An arginine on a loop, close to acidic residues and beside a largely hydrophobic helical patch, marks the binding site on this DUF4262 domain-containing protein from Actinomycetes. The minibinder facing it has a leading loop and two helices.

Target sequence: MCWQCDNPGKSVGDYLDYIAGEITKYGWIVQSVEEDAVRASWAYTVGLTRTGRPELVVTGLPGEVSAGLLNEFASHLGHSDDTPVPGERITFENGGPSIELVELAEPSVHLLMAVGLYGKKIRGLQLVYADDEGRMPWERAYNDGQGGQPVLGSRATAPRGDDP

Starting binder: SLNFYDRIMGKPKSPEDLAYMLTHEYAARYRAAGDPRDLEEAKKYAKALDVLIEESERERRRR

Predicted complex (target, then binder):
């Protein structure tokens, strides 16, 4: 459901107030951006900044799938002593894809609602997921050569064993 | 599904449109109250809009 569709007389400022209330209730929300003719979809958390953590980002997935991945990882961070590190590789215990974390190069561009609430100091970490064959989007054969997962930053370390 | 996520602040639903609307929101707040923090925010969103437009043009050339 589109919040603006349900609230046609309301401004983007009203939307910022709305999500601030939801974040107070739930700890974070997930903002989704639909794909269009020139850009893959992406989704990101808004609210993790309140507790000193980077917002989490995925690209190239349907909104429901994105939210599942983001919510699972965000919940993990809430229960863990570990601080996520760019370049870290992660596998979920319940059988999700392999993940490599990438620091967002321009969070002020891609995390617009988080910038609206938290200002200059936000960080973002993209959860870069492997395809069904274990390939990462920087590999040419990713998704059978179809691509579809833009990486919104630079990898933190030189890859080892990532090339075929 | 998408019904649980607020992704839309405008008709075409593009991130460019969102950045444009945020620029105007904060510029309007600055005009109303004179808080320099609102002007700074408006400038950030205007820069974000420029970057998003550049990204869109790059992607169009790739496709």

All structures and binding changes here are computed predictions, not experimental observations. Each step mutates the binder, working from the best design so far, and only improvements are carried forward.

## Step 1: P15R

Problem: Binder Pro15, in the first helix, rests against target Val33, Arg39 and Trp42. Does P15R weaken or strengthen binding?

Solution: It weakens predicted binding, and the variant has no reliable pose. A long, positive side chain probably suits this spot beside target Arg39 poorly.

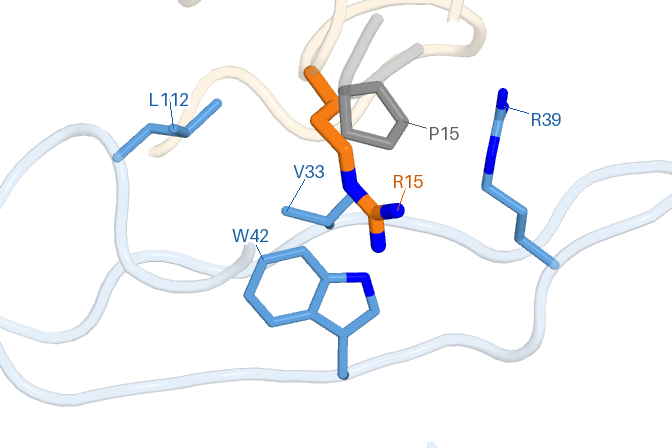
P15R, with the old side chain gray, the new one orange, and target Val33, Arg39, Trp42 and Leu112 blue. Here and below, any dashes link polar atoms that lie close in one sampled model; the text follows the consensus of the predictions, so the two can differ.

## Step 2: E55I

Problem: Binder Glu55, in the second helix, forms a salt bridge with target Arg39 but lies near the like-charged target Glu106. What is the verdict on E55I?

Solution: Detrimental, by prediction. The binder cannot be confidently placed, suggesting that the salt bridge is worth more than any relief from repulsion.

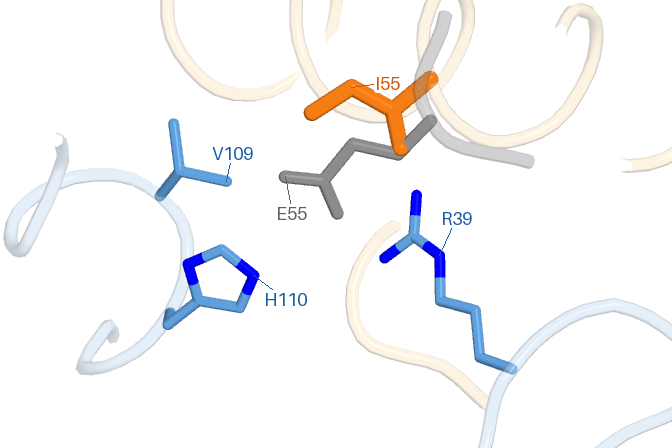
E55I beside target Arg39, Val109 and His110.

## Step 3: E16D

Problem: Binder Glu16, in the first helix, pairs with target Arg39 near the negative target Asp36. Is the E16D variant a stronger or weaker binder than the best design so far?

Solution: Weaker, as modelled, with an uncertain pose. Aspartate keeps the charge but is shorter, so reach may matter here.

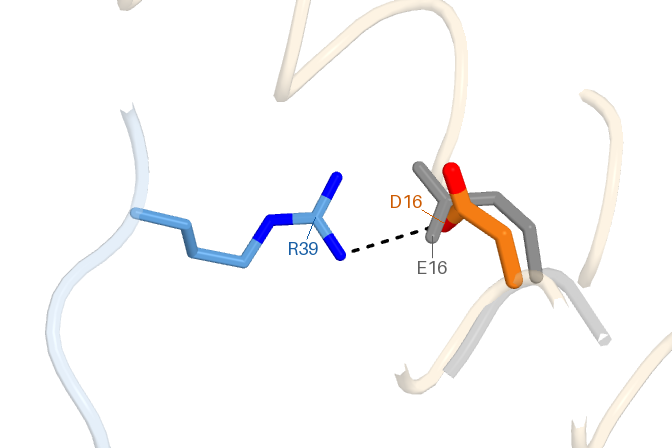
E16D beside target Arg39.

## Step 4: R29E

Problem: Binder Arg29, in the first helix, only grazes target Gly13. Is R29E likely to hurt the interaction?

Solution: Yes, it is predicted to hurt, and no dependable pose emerges. So slight a contact does not explain the cost of reversing the charge.

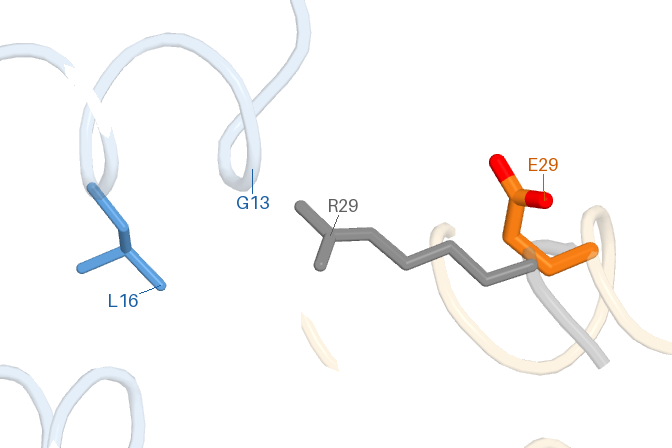
R29E near target Gly13 and Leu16.

## Step 5: V51R

Problem: Binder Val51, in the second helix, lies against target Val109. Does V51R weaken or strengthen binding?

Solution: Neither; predicted binding is steady, and valine stays. Arginine still touches Val109 and adds a salt bridge to target Glu106, while binder Tyr26 loses contact with target Leu16. Gains and losses may cancel.

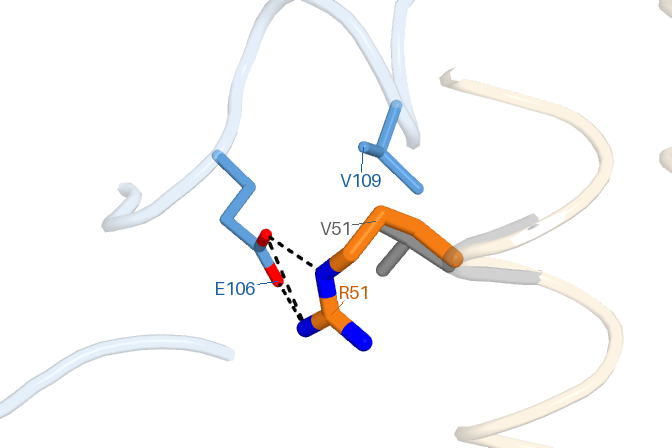
V51R beside target Glu106 and Val109.

## Step 6: Y5F and E16M

Problem: Binder Tyr5, in the leading loop, touches target Ser32 and Gly63, while binder Glu16 pairs with target Arg39. What is the verdict on Y5F with E16M?

Solution: Detrimental in the model, with no trustworthy pose. Methionine cannot form the salt bridge, but the missing tyrosine hydroxyl could also contribute.

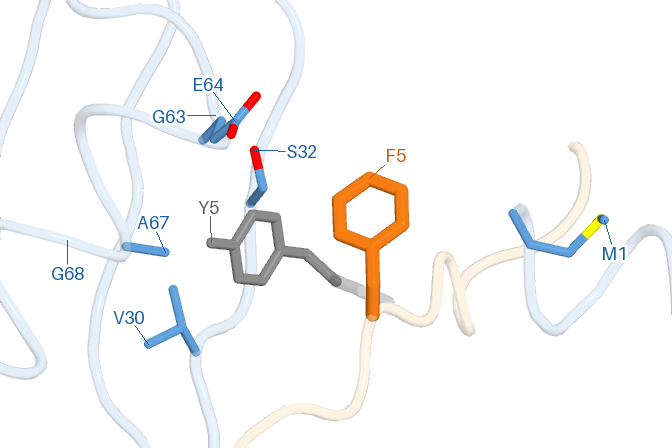
Y5F laid onto the earlier design's pose, near target residues including Ser32, Gly63 and Glu64.

## Step 7: E16Q

Problem: E16Q puts a similarly sized amide where binder Glu16 meets target Arg39. Is this variant a stronger or weaker binder?

Solution: Weaker, by prediction, and its placement is uncertain. Together with E16D, this suggests that the position needs both glutamate's charge and its length.

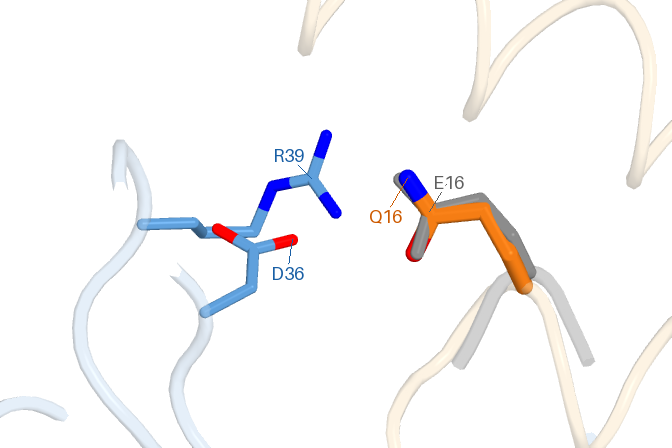
E16Q beside target Asp36 and Arg39.

## Step 8: Y26T and E59M

Problem: Binder Tyr26, in the first helix, contacts target Leu16, and binder Glu59, in the second, contacts target Val38. Is Y26T with E59M likely to hurt?

Solution: Yes, binding is expected to suffer, and the pose is unresolved. Losing the aromatic ring may cost hydrophobic packing, but neither mutation is tested alone.

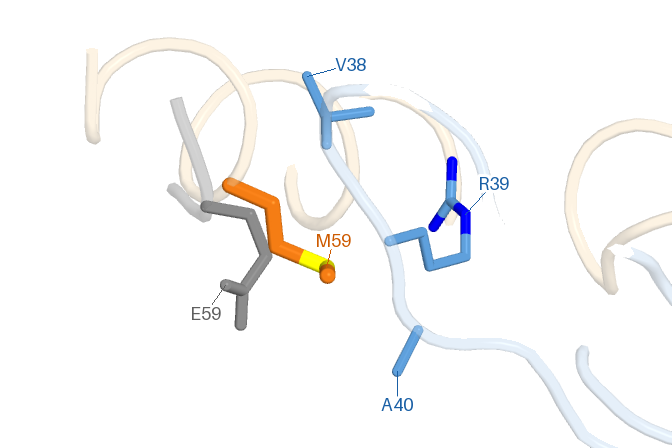
E59M laid onto the earlier design's pose, near target Val38, Arg39 and Ala40.

## Step 9: L22T

Problem: Binder Leu22, in the first helix, sits against target Val12. Does L22T weaken or strengthen binding?

Solution: It weakens computed binding, leaving no reliable pose. Threonine is smaller, more polar and less suited to helices, so it probably covers this hydrophobic surface less well.

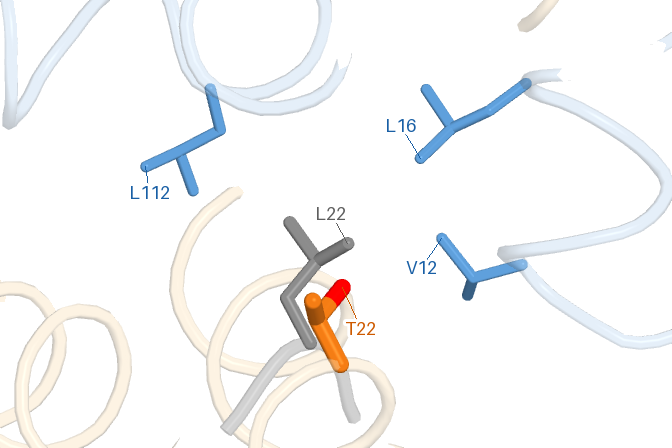
L22T near target Val12, Leu16 and Leu112.

## Step 10: M21P

Problem: Binder Met21, within the first helix, just brushes target Val12. What is the verdict on M21P?

Solution: Detrimental, as predicted, with the pose in doubt. Proline lacks a backbone amide hydrogen and probably disturbs a helix that carries several interface residues.

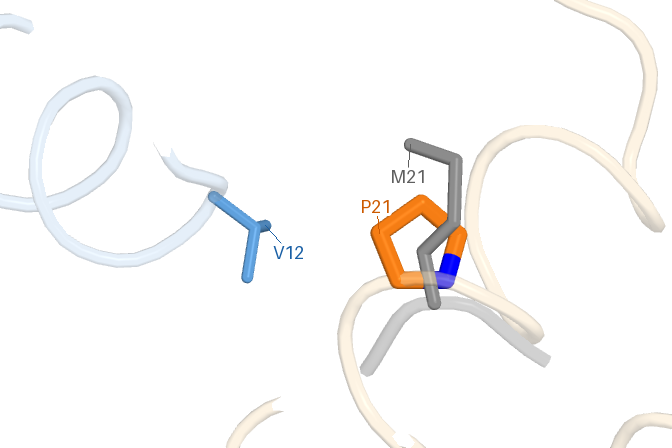
M21P beside target Val12.

## Step 11: S56R

Problem: Binder Ser56, in the second helix, scarcely reaches target Val38 and Arg39. Is the S56R variant stronger or weaker than the best design so far?

Solution: Stronger, by prediction, so S56R is kept. Arginine forms a salt bridge with target Asp36 and lies along Arg39 despite their like charges. The pose shifts: binder Arg63 gains a hydrogen bond to the target Val38 backbone, and binder Glu16 no longer sits near Asp36, though binder Tyr5 and Pro15 lose some packing. Better charge pairing plausibly explains the gain.

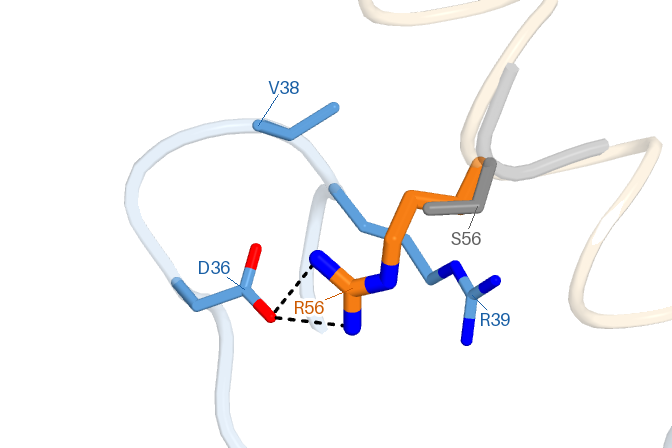
S56R beside target Asp36, Val38 and Arg39.

## Step 12: R56V

Problem: Binder Arg56 now engages target Asp36 and Arg39. Is R56V likely to hurt the interaction?

Solution: Yes, it is predicted to hurt, and the binder's placement becomes unclear. Valine, like serine, lacks the length and charge to pair with Asp36, which supports a role for that bridge.

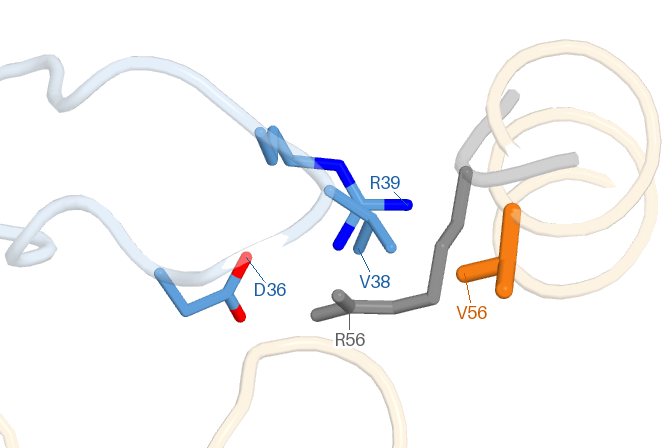
R56V beside target Asp36, Val38 and Arg39.

## Step 13: E55I alongside Arg56

Problem: Binder Glu55 now has a hydrogen bond to target His110 as well as its salt bridge to target Arg39. Does E55I weaken or strengthen binding in this setting?

Solution: It greatly weakens predicted binding, with no dependable pose. Isoleucine can make neither polar contact, which may explain the larger penalty this time.

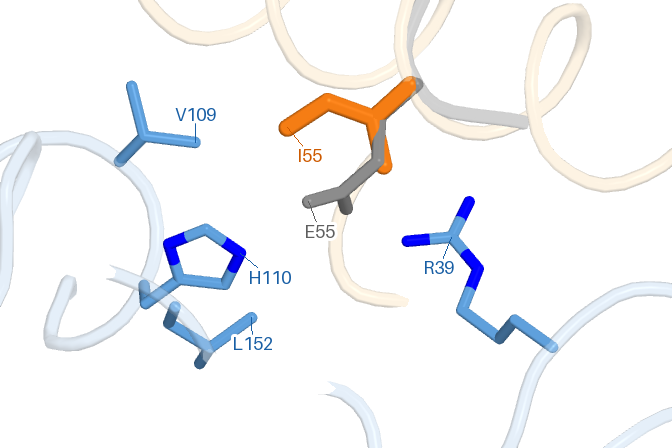
E55I near target Arg39, Val109, His110 and Leu152.

## Step 14: K44I

Problem: Binder Lys44, in the second helix, currently leans on target Val115. What is the verdict on K44I?

Solution: Strongly beneficial in the model, so it is kept. Isoleucine rests against target Lys120. Binder Ala19 gains contact with target Leu112, and binder Tyr26 and Tyr45 gain hydrogen bonds to the target backbone at Gly116 and Leu112, respectively. Binder Arg60 and Arg63 let go of target Val38. Removing a positive charge near Lys120 may let the helices settle onto this hydrophobic patch.

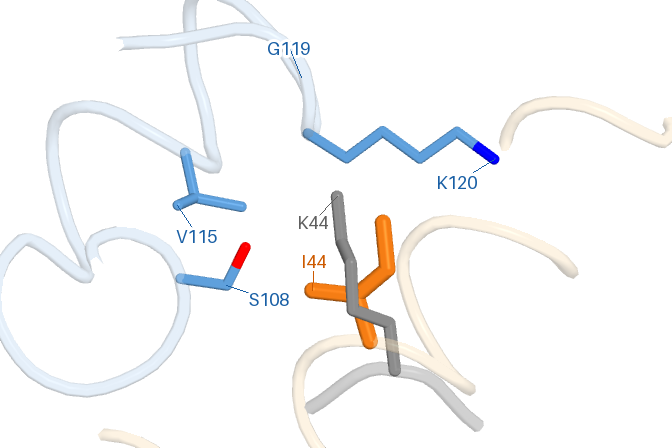
K44I near target Ser108, Val115, Gly119 and Lys120.

## Step 15: I8F

Problem: Binder Ile8, in the leading loop, lightly touches target Gln4 and Gln31. Is the I8F variant a stronger or weaker binder?

Solution: Neither; it is predicted to be about on par and is not kept. The ring contacts target Trp3, Gln4, Val12, Tyr15 and Met113, so added contact alone need not improve a design.

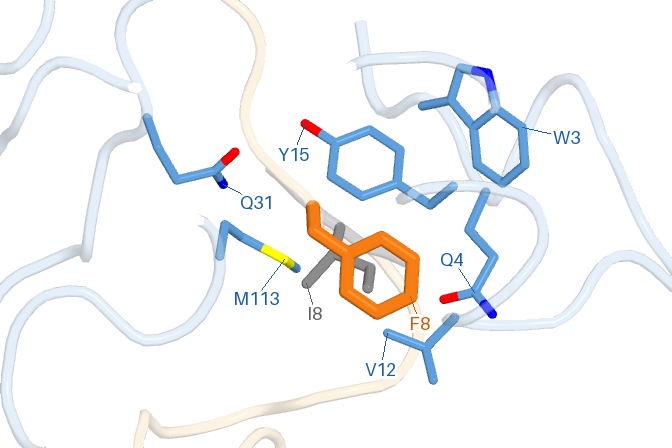
I8F among target Trp3, Gln4, Val12, Tyr15, Gln31 and Met113.

## Step 16: L2I

Problem: Binder Leu2, in the leading loop, lies against target Tyr26. Is L2I likely to hurt the interaction?

Solution: No, predicted binding stays about the same, and leucine remains. Isoleucine only skims target Asn71, suggesting that the original contact contributes little.

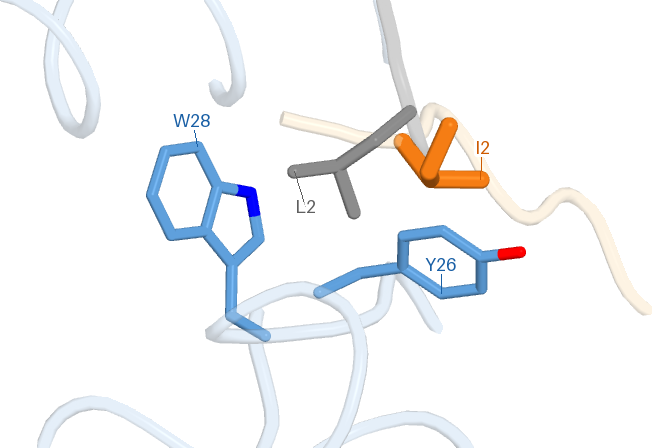
L2I near target Tyr26 and Trp28.

## Step 17: I8F and E41I

Problem: Binder Ile8 grazes target Gln4 and Gln31, while binder Glu41, in the second helix, grazes target Val115, Gly116 and Gly119. Does I8F with E41I weaken or strengthen binding?

Solution: It strengthens predicted binding, and both mutations are kept. Phenylalanine now only brushes Gln31, binder Ile41 retains the same light contacts, and binder Ile44 gains packing against Val115. Since I8F alone is neutral, E41I appears to matter, by itself or in combination, perhaps by removing a charge beside a nonpolar surface.

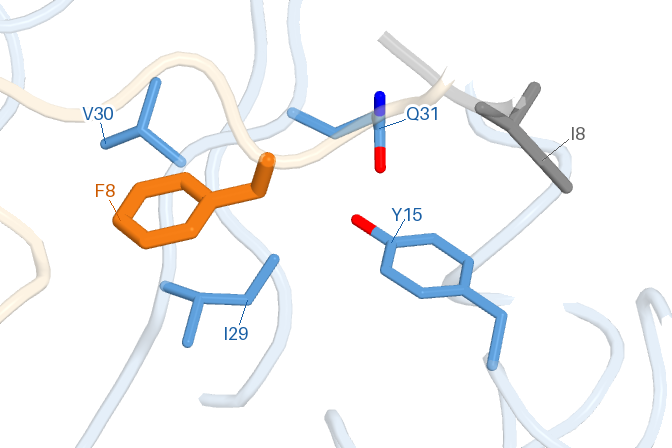
I8F with the old binder laid onto the new pose, near target Tyr15, Ile29, Val30 and Gln31.

## Step 18: R7V

Problem: Binder Arg7, in the leading loop, forms a salt bridge with target Glu34 and a backbone hydrogen bond with target Met1. What is the verdict on R7V?

Solution: Neutral, by prediction, so arginine stays. Valine makes only glancing contact with target Trp3 and Gln4, and binder Glu55 loses its hydrogen bond to target His110. The contacts do not explain why these losses cost so little.

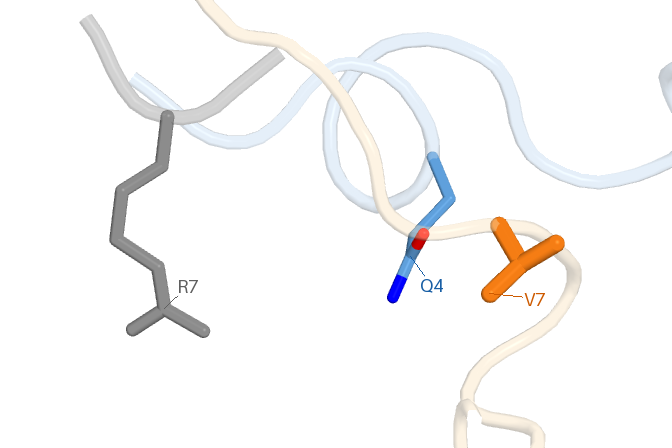
R7V with the old binder laid onto the new pose, near target Gln4.

## What this target wants

The best design overall carries I8F, E41I, K44I and S56R. It is predicted to bind far better than the starting binder, with a confidently modelled interface.

Final binder: SLNFYDRFMGKPKSPEDLAYMLTHEYAARYRAAGDPRDLEIAKIYAKALDVLIEERERERRRR

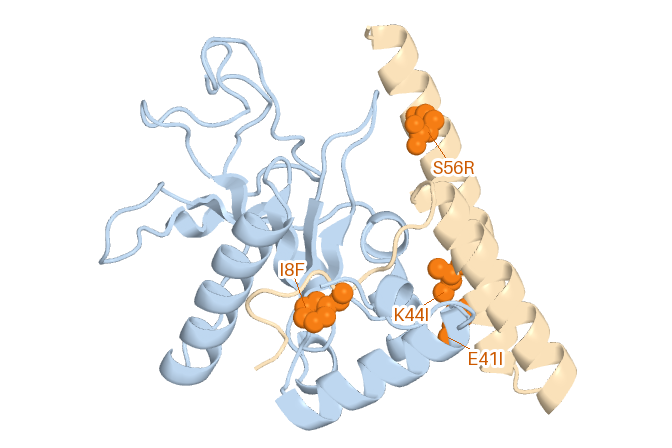
The final complex, with the target pale blue, the binder pale orange and the side chains that differ from the start as orange spheres.

Around the target's Asp36 and Arg39 loop, the predictions favor long, charged side chains: binder Glu16 pairing with Arg39, and binder Arg56 with Asp36. They also favor keeping binder Glu55, which finally bonds to target His110, and compact binder Pro15 against target Val33 and Trp42.

On the target's helices, they favor hydrophobic packing supported by hydrogen bonds. Binder Leu22 covers target Val12 and Leu16, binder Tyr26 and Tyr45 bond to the target backbone, and isoleucine suits binder position 44, and probably 41, near target Val115.

The predictions argue against shortening or neutralizing binder Glu16, putting hydrophobic branched residues at 55 or 56, reversing the charge at 29, or placing arginine at 15, proline at 21 or threonine at 22. Binder positions 2, 7, 8 and 51 tolerate the single mutations tried, with no clear predicted gain.